Mutating an antibody Fv against a Mesorhizobium RovC-like protein

The target was the T6SS transcription factor RovC-like DNA binding domain-containing protein from Mesorhizobium.

Target sequence: MEDRLLQPAVVDEVPWAESLTAYDNEHFRIYLRLIDACADNAGEEEMAQAILGIDPAQEPARARKAVRSHLARAHWLVTSGYKELFSLKKTKRRRLL

Starting Fv, with heavy (HC) and light (LC) chains each numbered sequentially: VH: EVHLVESGGALVKPGGSLKLSCAASGFNIEEGRLSWVRQTPDKRLEWVATIIDVLELIYYPDSVKGQFTISRDNAKNTLYLQMSSLKSEDTAMYYCSIEDVDNDVYWGQGTSVTVSS VL: DVLMTQTPLSLPVSLGDQASISCKSSQSLSHPYIPDQLEWYLQKPGQSPKLLVYKASNRASGVPDRFSGSGSGTDFTLKISRVEAEDLGTYYCFQRSHLPLAFGGGTKLEIK

Predicted starting complex, target first:
């Protein structure tokens, strides 16, 4: 049995805001996995398949767009967005992670 | 006032190990982005490790990946760098650096590591 | 990896002069909706680096307004409107937009 139902559905372009969004709250682990993969020099196609669940052979433009959009948001999280977690209650922070 | 003090630098033979410490005061290290940066004898600066504890994220450049380990002890408000398999290229002044929520960045005074036969 | 190139390597000045230091990146530091993650540091002799500018153009706390950062994408500049003795030392740019994080090679600001 695959665990696909445990992974939240992804959009092609992450909703942008200057603060954490509802989409971010549902996709926090995806962002962290993307940062780890990028730090390990994973390619875009590998990240699309392994992390976003998008087949780059079948949907190359979507895979590229979705990976770049989610990685841009993940980068915002590690440069700026993480600071907002300090204003959350500890129980809510634990649920996001 | 934020104050960072590095310690643990020494003269070490190639292949040796060291653990550096960075004791922080005036700042809760749980609330920062914490890094180690080294300055080689030619005065070039090189980033070597970052931890963002609230995200449970740690990352390194390829040059030290698998060789260095960043960690912290939040109860002691102290950041660490465990270094193994040291090479002459690792000779440097090692600084800890902390970015706070207001985008201010603090550095310690550094601790000197020399790797020589 | 992103290469950060600073020019000049050495910048001799007289006190009171304007100084201008360049930093170029081999890749754009721009991301959608994110300010360019470019910082400027000053390292005075015998001291650790100190942050002057973050996000390309924002002065850090306590930094005099004679320091100004500008630029975007691949081309960044730090200007000092009237150099004082306390401004002497080595200036480094630093990018945080791409992994691995990278410093420029430094620019030494010194008296003629």
């Amino acid at each position: 049995m695959e665990d696909r139902l445990l992974q939240p559905a992804v959009v092609d372009e992450v909703p942008w805001a200057e603060s954490l969004t509802a989409y971010d709250n549902e996709h926090f682990r995806i962002y962290l996995r993307l940062i780890d993969a990028c730090a390990d020099n994973a390619g875009e196609e590998e990240m699309a398949q392994a992390i976003l669940g998008i087949d780059p052979a079948q949907e190359p433009a979507r895979a590229r767009k979705a990976v770049r959009s989610h990685l841009a948001r993940a980068h915002w999280l590690v440069t700026s967005g993480y600071k907002e977690l300090f204003s959350l209650k500890k129980t809510k922070r634990r649920r996001l992670l | 006032e934020v104050h960072l003090v590095e310690s643990g630098g020494a003269l070490v033979k190639p292949g040796g190990s060291l653990k550096l410490s960075c004791a922080a005061s005036g700042f809760n290290i749980e609330e920062g982005r914490l890094s180690w940066v080294r300055q080689t004898p030619d005065k070039r600066l090189e980033w070597v490790a970052t931890i963002i504890d609230v995200l449970e994220l740690i990352y390194y450049p390829d040059s030290v990946k698998g060789q260095f380990t960043i960690s912290r002890d939040n109860a002691k408000n102290t950041l660490y760098l465990q270094m193994s398999s040291l090479k002459s290229e690792d000779t440097a002044m090692y600084y800890c650096s902390i970015e706070d929520v207001d985008n201010d960045v603090y550095w310690g005074q550094g601790t000197s590591v020399t790797v020589s036969s | 990896d992103v290469l950060m190139t600073q020019t000049p390597l050495s910048l001799p000045v007289s006190l009171g002069d304007q100084a201008s230091i360049s930093c170029k990146s081999s890749q754009s530091l721009s991301h959608p909706y994110i300010p360019d993650q470019l910082e400027w540091y000053l390292q005075k002799p015998g001291q650790s680096p100190k942050l002057l500018v973050y996000k390309a153009s924002n002065r850090a706390s306590g930094v005099p307004d004679r320091f100004s950062g500008s630029g975007s994408g691949t081309d960044f500049t730090l200007k000092i409107s009237r150099v004082e003795a306390e401004d002497l030392g080595t200036y480094y740019c630093f990018q945080r937009s791409h992994l691995p994080l990278a410093f420029g090679g430094g620019t030494k600001l010194e008296i003629k």

All structures and binding outcomes were computed rather than measured.

Step 1 introduced HC Ile52Pro + HC Leu57Phe + LC Leu99Val. In predicted binding, this variant fell far short of the starting design, which remained the template for further mutations. HC Ile52 had rested against target Val78 and Tyr82, HC Leu57 against target Ile35, and LC Leu99 against target Ala39. The variant could not be placed reliably, so its contacts were unknown. Proline may have distorted CDR-H2, or phenylalanine may have crowded the target helix, but neither was tested alone.

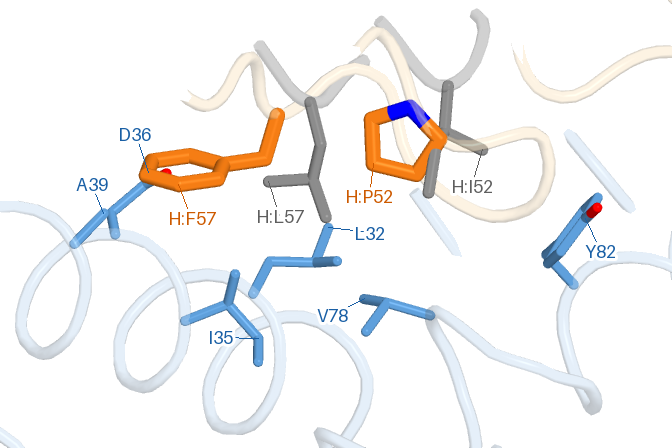
HC Leu57Phe and Ile52Pro laid onto the template's pose near target Ile35, Val78 and Tyr82, with old side chains gray, new ones orange and target residues blue. Throughout, dashed lines are the polar contacts of just the one model drawn; a bond that most other predictions lack is treated as absent in the text.

In step 2, LC Ile34Met + LC Lys55Gln + LC Leu99Pro produced tighter predicted binding than the template. The flexible LC Met34 kept the contacts with target His75 and Trp76 and also reached Thr79. LC Pro99 lay against target Cys38, Ala39 and His75, where leucine had met only Ala39. LC Gln55 gave up a marginal contact with target Ser80. Elsewhere, HC Lys65 gained a salt bridge to target Asp36, although HC Asp62 came near the like-charged target Asp40 and LC His31 left target His75. Broader nonpolar packing plausibly helped, though credit could not be divided. This variant became the template.

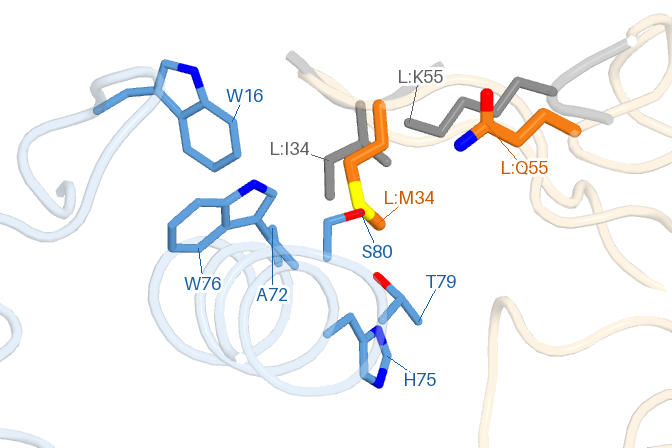
LC Ile34Met and Lys55Gln with target His75, Trp76, Thr79 and Ser80.

For step 3, HC Arg33Phe + HC Val54Trp, the computed verdict was strongly unfavorable. HC Arg33 had donated a hydrogen bond to the backbone of target Val78, which a phenylalanine side chain cannot do. HC Val54 had sat among target Tyr82, Leu85, Phe86 and Arg93, possibly with too little room for tryptophan. No dependable pose emerged to check either idea, and the template was kept.

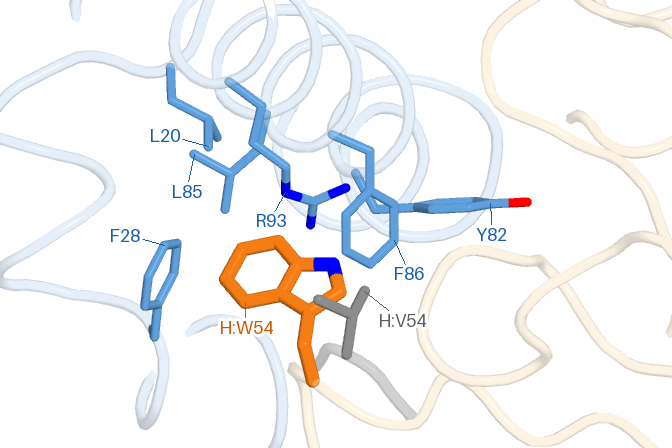
HC Val54Trp with target Tyr82, Leu85, Phe86 and Arg93.

With HC Ile52Leu + HC Val101Ile in place at step 4, the binder was predicted to hold the target more loosely. Both residues kept their partners: target Val78 and Tyr82 for HC Leu52, and target Lys83 and Phe86 for HC Ile101. Farther off, HC Tyr59 lost target Ala39 and LC Pro99 lost target Cys38. Small changes in side-chain shape may have altered how the Fv sat. Neither mutation was kept.

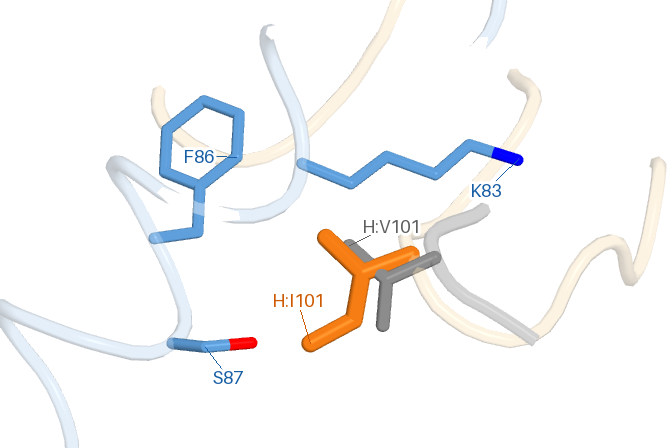
HC Val101Ile with target Lys83, Phe86 and Ser87.

The expectation from step 5 was that HC Val54Glu + HC Tyr59Phe + LC His98Leu weakened binding. HC Glu54 retained only target Leu85 from the valine's former patch, suggesting that a carboxylate suited this largely nonpolar surface poorly. HC Phe59 held target Ile35 but lost Ala39, and the salt bridge from HC Lys65 to target Asp36 disappeared. LC position 98 only grazed target His75 with either side chain. The template was unchanged.

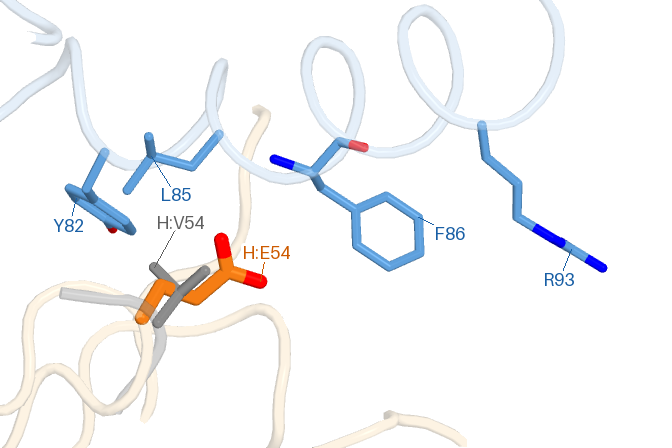
HC Val54Glu with target Tyr82, Leu85, Phe86 and Arg93.

Step 6 tested HC Ile58Arg + HC Tyr59Phe + LC Tyr33Phe. Direction of predicted binding: steeply downward. The Fv shifted on the target. HC Phe59 no longer met target Ile35 or Ala39, HC Arg58 lacked the isoleucine's faint contact with target Asp36, and HC Lys65 lost its bridge to that aspartate. LC Phe33 still lay against target Trp16. The losses clustered around CDR-H2, which pointed toward the HC mutations without isolating them. All three were dropped.

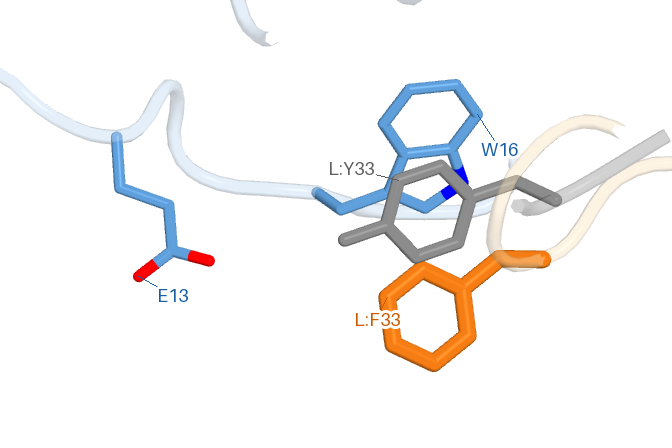
LC Tyr33Phe with target Glu13 and Trp16.

At step 7, the HC Arg33Asn + HC Leu55Met + HC Tyr59Ile variant underperformed the template in modelled binding. The shorter HC Asn33 touched target Tyr82 but lacked the hydrogen bond to the Val78 backbone. HC Met55 kept target Leu77, Val78 and Tyr82 and added Phe28, while HC Ile59 kept target Ile35 and lost Ala39. The methionine's extra reach apparently did not make up for the losses, and the variant was set aside.

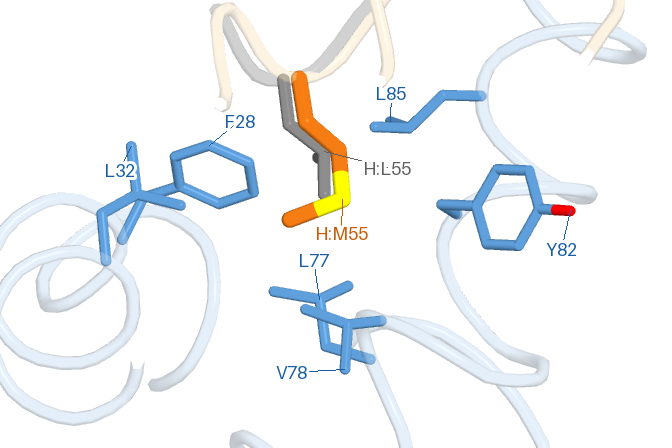
HC Leu55Met with target Phe28, Leu77, Val78 and Tyr82.

In step 8, LC Leu101Tyr gave tighter computed binding than the template. This CDR-L3 leucine had made no lasting target contact, and the tyrosine only brushed target Val78. Its neighbor LC Pro100 gained contact with target Ala39, while HC Leu55 and Leu57 came away from target Val78. The larger ring may have repositioned the loop, but the contacts did not clearly explain the gain. LC Tyr101 joined the template.

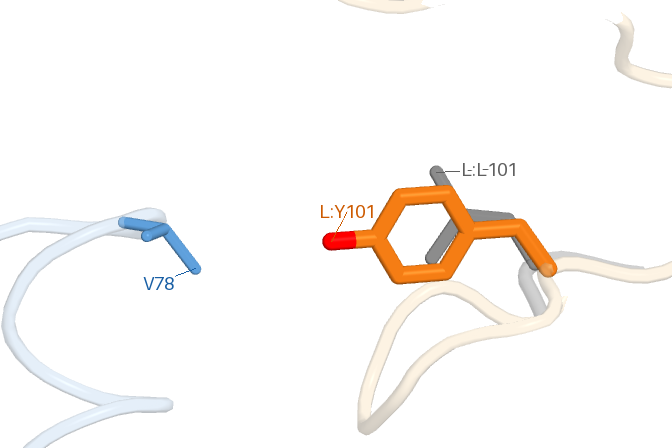
LC Leu101Tyr with target Val78.

For step 9, HC Leu55Lys, the predicted verdict was strongly unfavorable. The leucine had nestled against target Leu77 and Tyr82, and with lysine no reliable complex was obtained. Because this mutation stood alone, the loss could be assigned to it. The likely cause was the cost of stripping water from a charged amine to place it on a hydrophobic patch. Leucine was retained.

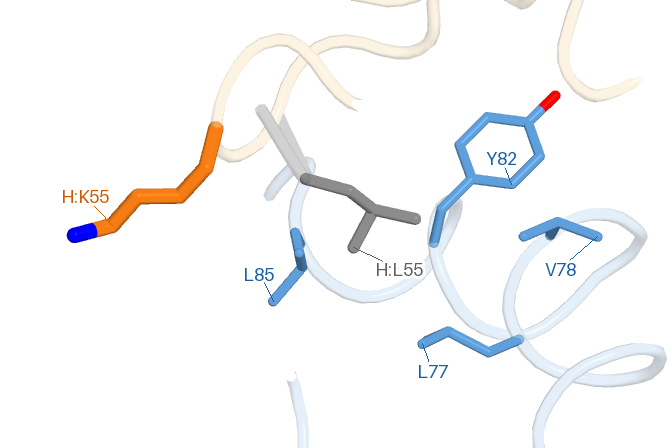
HC Leu55Lys laid onto the template's pose near target Leu77, Val78, Tyr82 and Leu85.

Once HC Tyr59Asn + HC Asp102Pro were introduced in step 10, the modelled binder held the target far more loosely. HC Tyr59 had leaned on target Ile35, whereas HC Asp102 had no stable target partner. The new pose was too uncertain to read. A small amide may have failed to replace the ring, or proline may have bent CDR-H3 between the contacting HC Val101 and Asn103. The template stood.

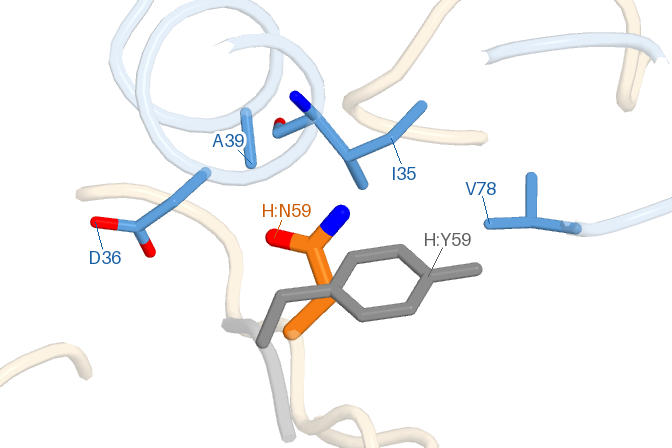
HC Tyr59Asn laid onto the template's pose near target Ile35, Asp36 and Ala39.

Step 11 suggested that HC Tyr59Lys + HC Asp100Ser greatly weakened predicted binding. HC Lys59 merely skimmed target Ile35 and Val78, replacing the ring's firmer contact with Ile35. HC position 100 stayed at the edge of target Lys83. HC Leu57 moved from target Leu32 to Val78, and HC Asp62 drew away from target Asp40. Relieving that charge clash was evidently not enough, nor was a new hydrogen bond from LC Tyr33 to target Glu13. Both mutations were discarded.

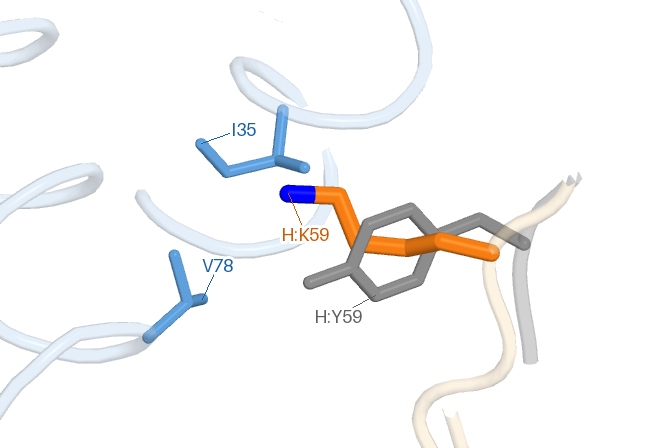
HC Tyr59Lys with target Ile35 and Val78, the old binder laid onto the new pose.

Step 12 tested HC Ile52Gln + HC Leu57Gly + LC Tyr33Met. Direction of computed binding: sharply downward. In the template, HC Ile52 covered target Val78 and Tyr82, HC Leu57 met target Leu32, and LC Tyr33 met target Trp16. The variant had no trustworthy pose. Making one hydrophobic side chain polar, deleting another and removing an aromatic ring probably cost too much packing. None was carried forward.

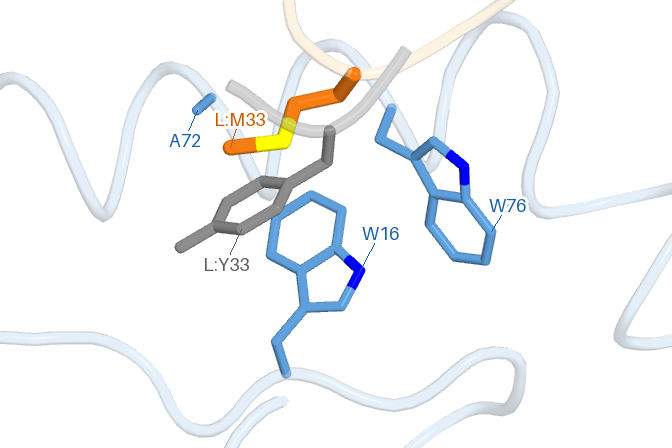
LC Tyr33Met with target Trp16, Ala72 and Trp76.

At step 13, the LC Met34Tyr + LC Pro100Ser variant trailed the template in predicted binding. LC Tyr34 kept target Trp76 and Thr79 but traded His75 for Trp16. LC Pro100 had fitted against target Ala39 and Asn41, whereas serine made only glancing contact there. Losing the proline ring may have loosened CDR-L3, although LC Ser97 gained a backbone hydrogen bond to target His75. The template was kept.

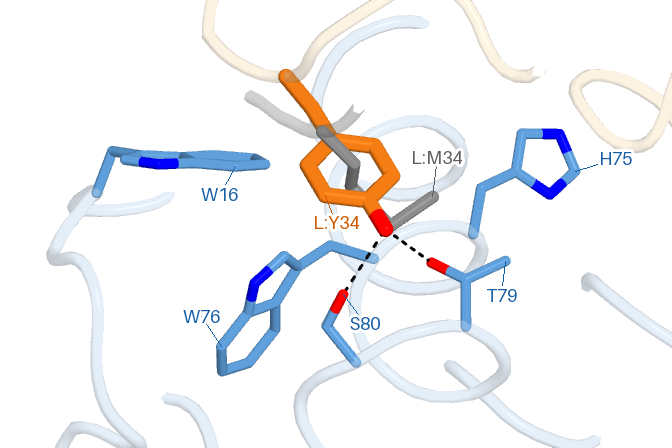
LC Met34Tyr with target Trp16, His75, Trp76 and Thr79.

In step 14, HC Asp102Thr produced modelled binding about equivalent to the template's. Neither side chain engaged the target steadily, so the charge seemed to matter little here. New contacts of HC Leu55 with target Leu32 and of LC His31 with target Trp16 brought no clear advantage. The threonine was not adopted.

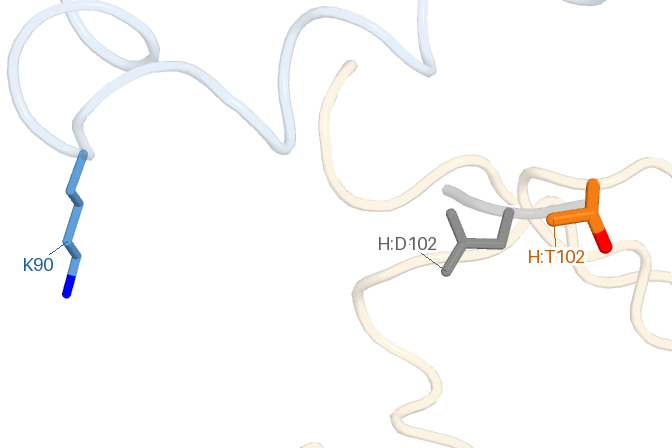
HC Asp102Thr with target Lys90.

For step 15, HC Asp102Asn + LC Arg96Leu, the computed verdict was favorable. HC Asn102 remained without a steady target partner, and LC Leu96 grazed target Thr79 as the arginine had. LC His31 moved from target Ala72 to His75, giving up a hydrogen bond, and LC Met34 lost target Thr79. These contacts did not account for the improvement, which may have reflected an indirect effect on the loops. Both mutations entered the template.

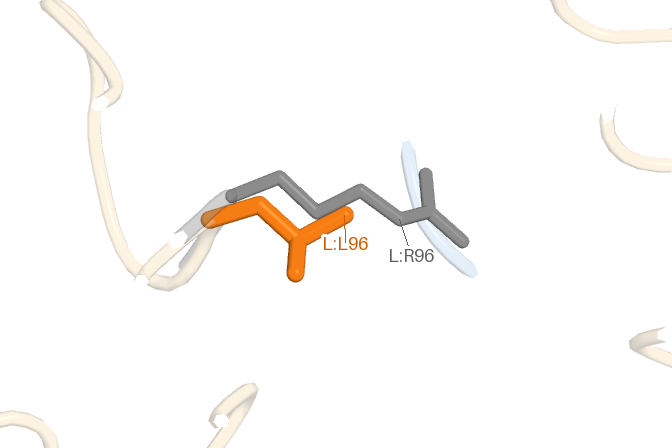
LC Arg96Leu, with no target residue near enough to be drawn.

With HC Glu31Pro + LC Pro100Leu installed at step 16, the binder was expected to hold the target much more loosely. HC Pro31 still met target Phe86, while LC Leu100 kept target Ala39 but lost Asn41. HC Tyr59 came off target Ile35 and Ala39, and HC Leu57 slid from target Leu32 to Ile35. Adding one proline and removing another may have reshaped the loops enough to unsettle their neighbors. The pair was dropped.

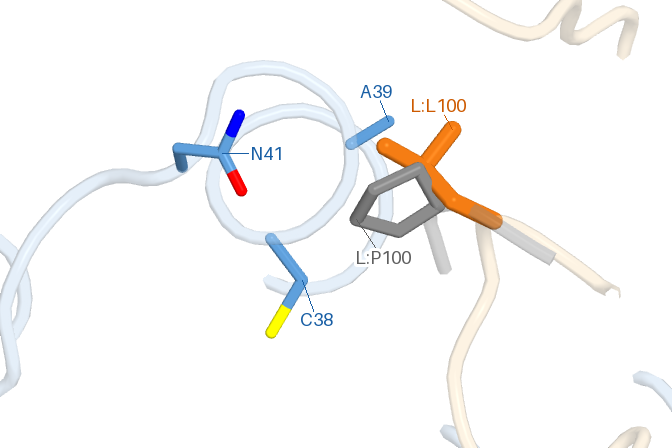
LC Pro100Leu with target Cys38, Ala39 and Asn41.

The prediction at step 17 was that HC Gly32Arg + HC Arg33Ser + LC Tyr33Asn weakened binding severely. HC Arg32, like the glycine, only brushed target Tyr82 and Phe86. HC Ser33 stayed against target Tyr82 but lost the hydrogen bond to the Val78 backbone, which the adjacent arginine did not take over. LC Asn33 still touched target Trp16, while HC Val101 lost target Lys83 and LC Pro100 lost target Asn41. The template was left as it was.

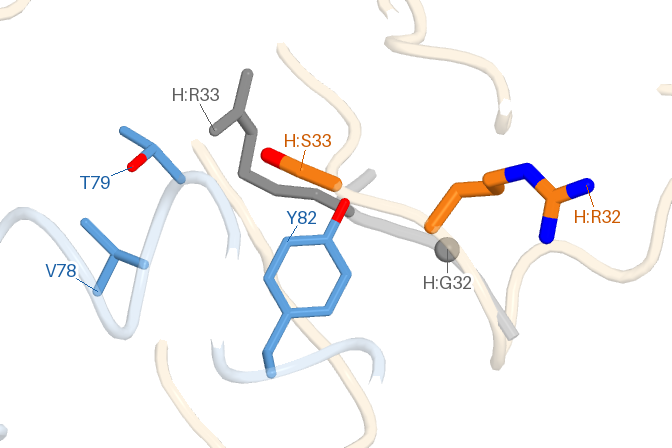
HC Arg33Ser and Gly32Arg with target Val78, Thr79 and Tyr82.

The best design was the template from step 15, carrying HC Asp102Asn + LC Ile34Met + LC Lys55Gln + LC Arg96Leu + LC Leu99Pro + LC Leu101Tyr. Its predicted binding was far better than the start's, and its interface was modelled with confidence.

Final sequence: VH: EVHLVESGGALVKPGGSLKLSCAASGFNIEEGRLSWVRQTPDKRLEWVATIIDVLELIYYPDSVKGQFTISRDNAKNTLYLQMSSLKSEDTAMYYCSIEDVNNDVYWGQGTSVTVSS VL: DVLMTQTPLSLPVSLGDQASISCKSSQSLSHPYMPDQLEWYLQKPGQSPKLLVYQASNRASGVPDRFSGSGSGTDFTLKISRVEAEDLGTYYCFQLSHPPYAFGGGTKLEIK

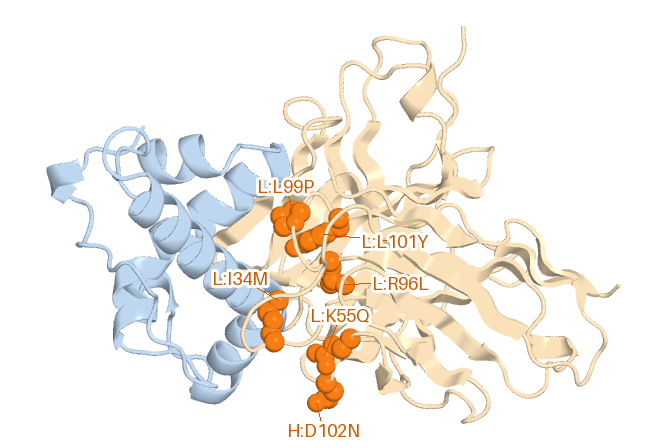
The whole final complex, with the target pale blue, the binder pale orange and side chains that differ from the start as orange spheres.

Overall, the predictions favored aliphatic side chains in CDR-H2, where HC Ile52, Val54, Leu55 and Leu57 covered target Leu32, Leu77, Val78, Tyr82, Leu85 and Phe86. Beside them, they favored the long hydrogen-bond donor HC Arg33 at the target Val78 backbone and the ring of HC Tyr59 on target Ile35 and Ala39. Polar partners, never varied, bordered this patch: HC Lys65 paired with target Asp36 and Asp40, and HC Glu99 and Asn103 with target Lys83.

On the light chain, the favored arrangement put LC Tyr33 on target Trp16, LC Met34 on target His75 and Trp76, and the rigid LC Pro99 and Pro100 around target Ala39. LC Tyr101, at the fringe, was the only gain traced to a single mutation.

The clearest thing to avoid was lysine on the hydrophobic patch at HC 55. The predictions also disfavored variants with bulk or charge at HC 54, and every tested replacement of HC Arg33, Ile52 or Tyr59 and of LC Tyr33 or Pro100, though these always came with other mutations. They favored leaving the heavy chain's contact residues intact while refining the light chain's fit around them.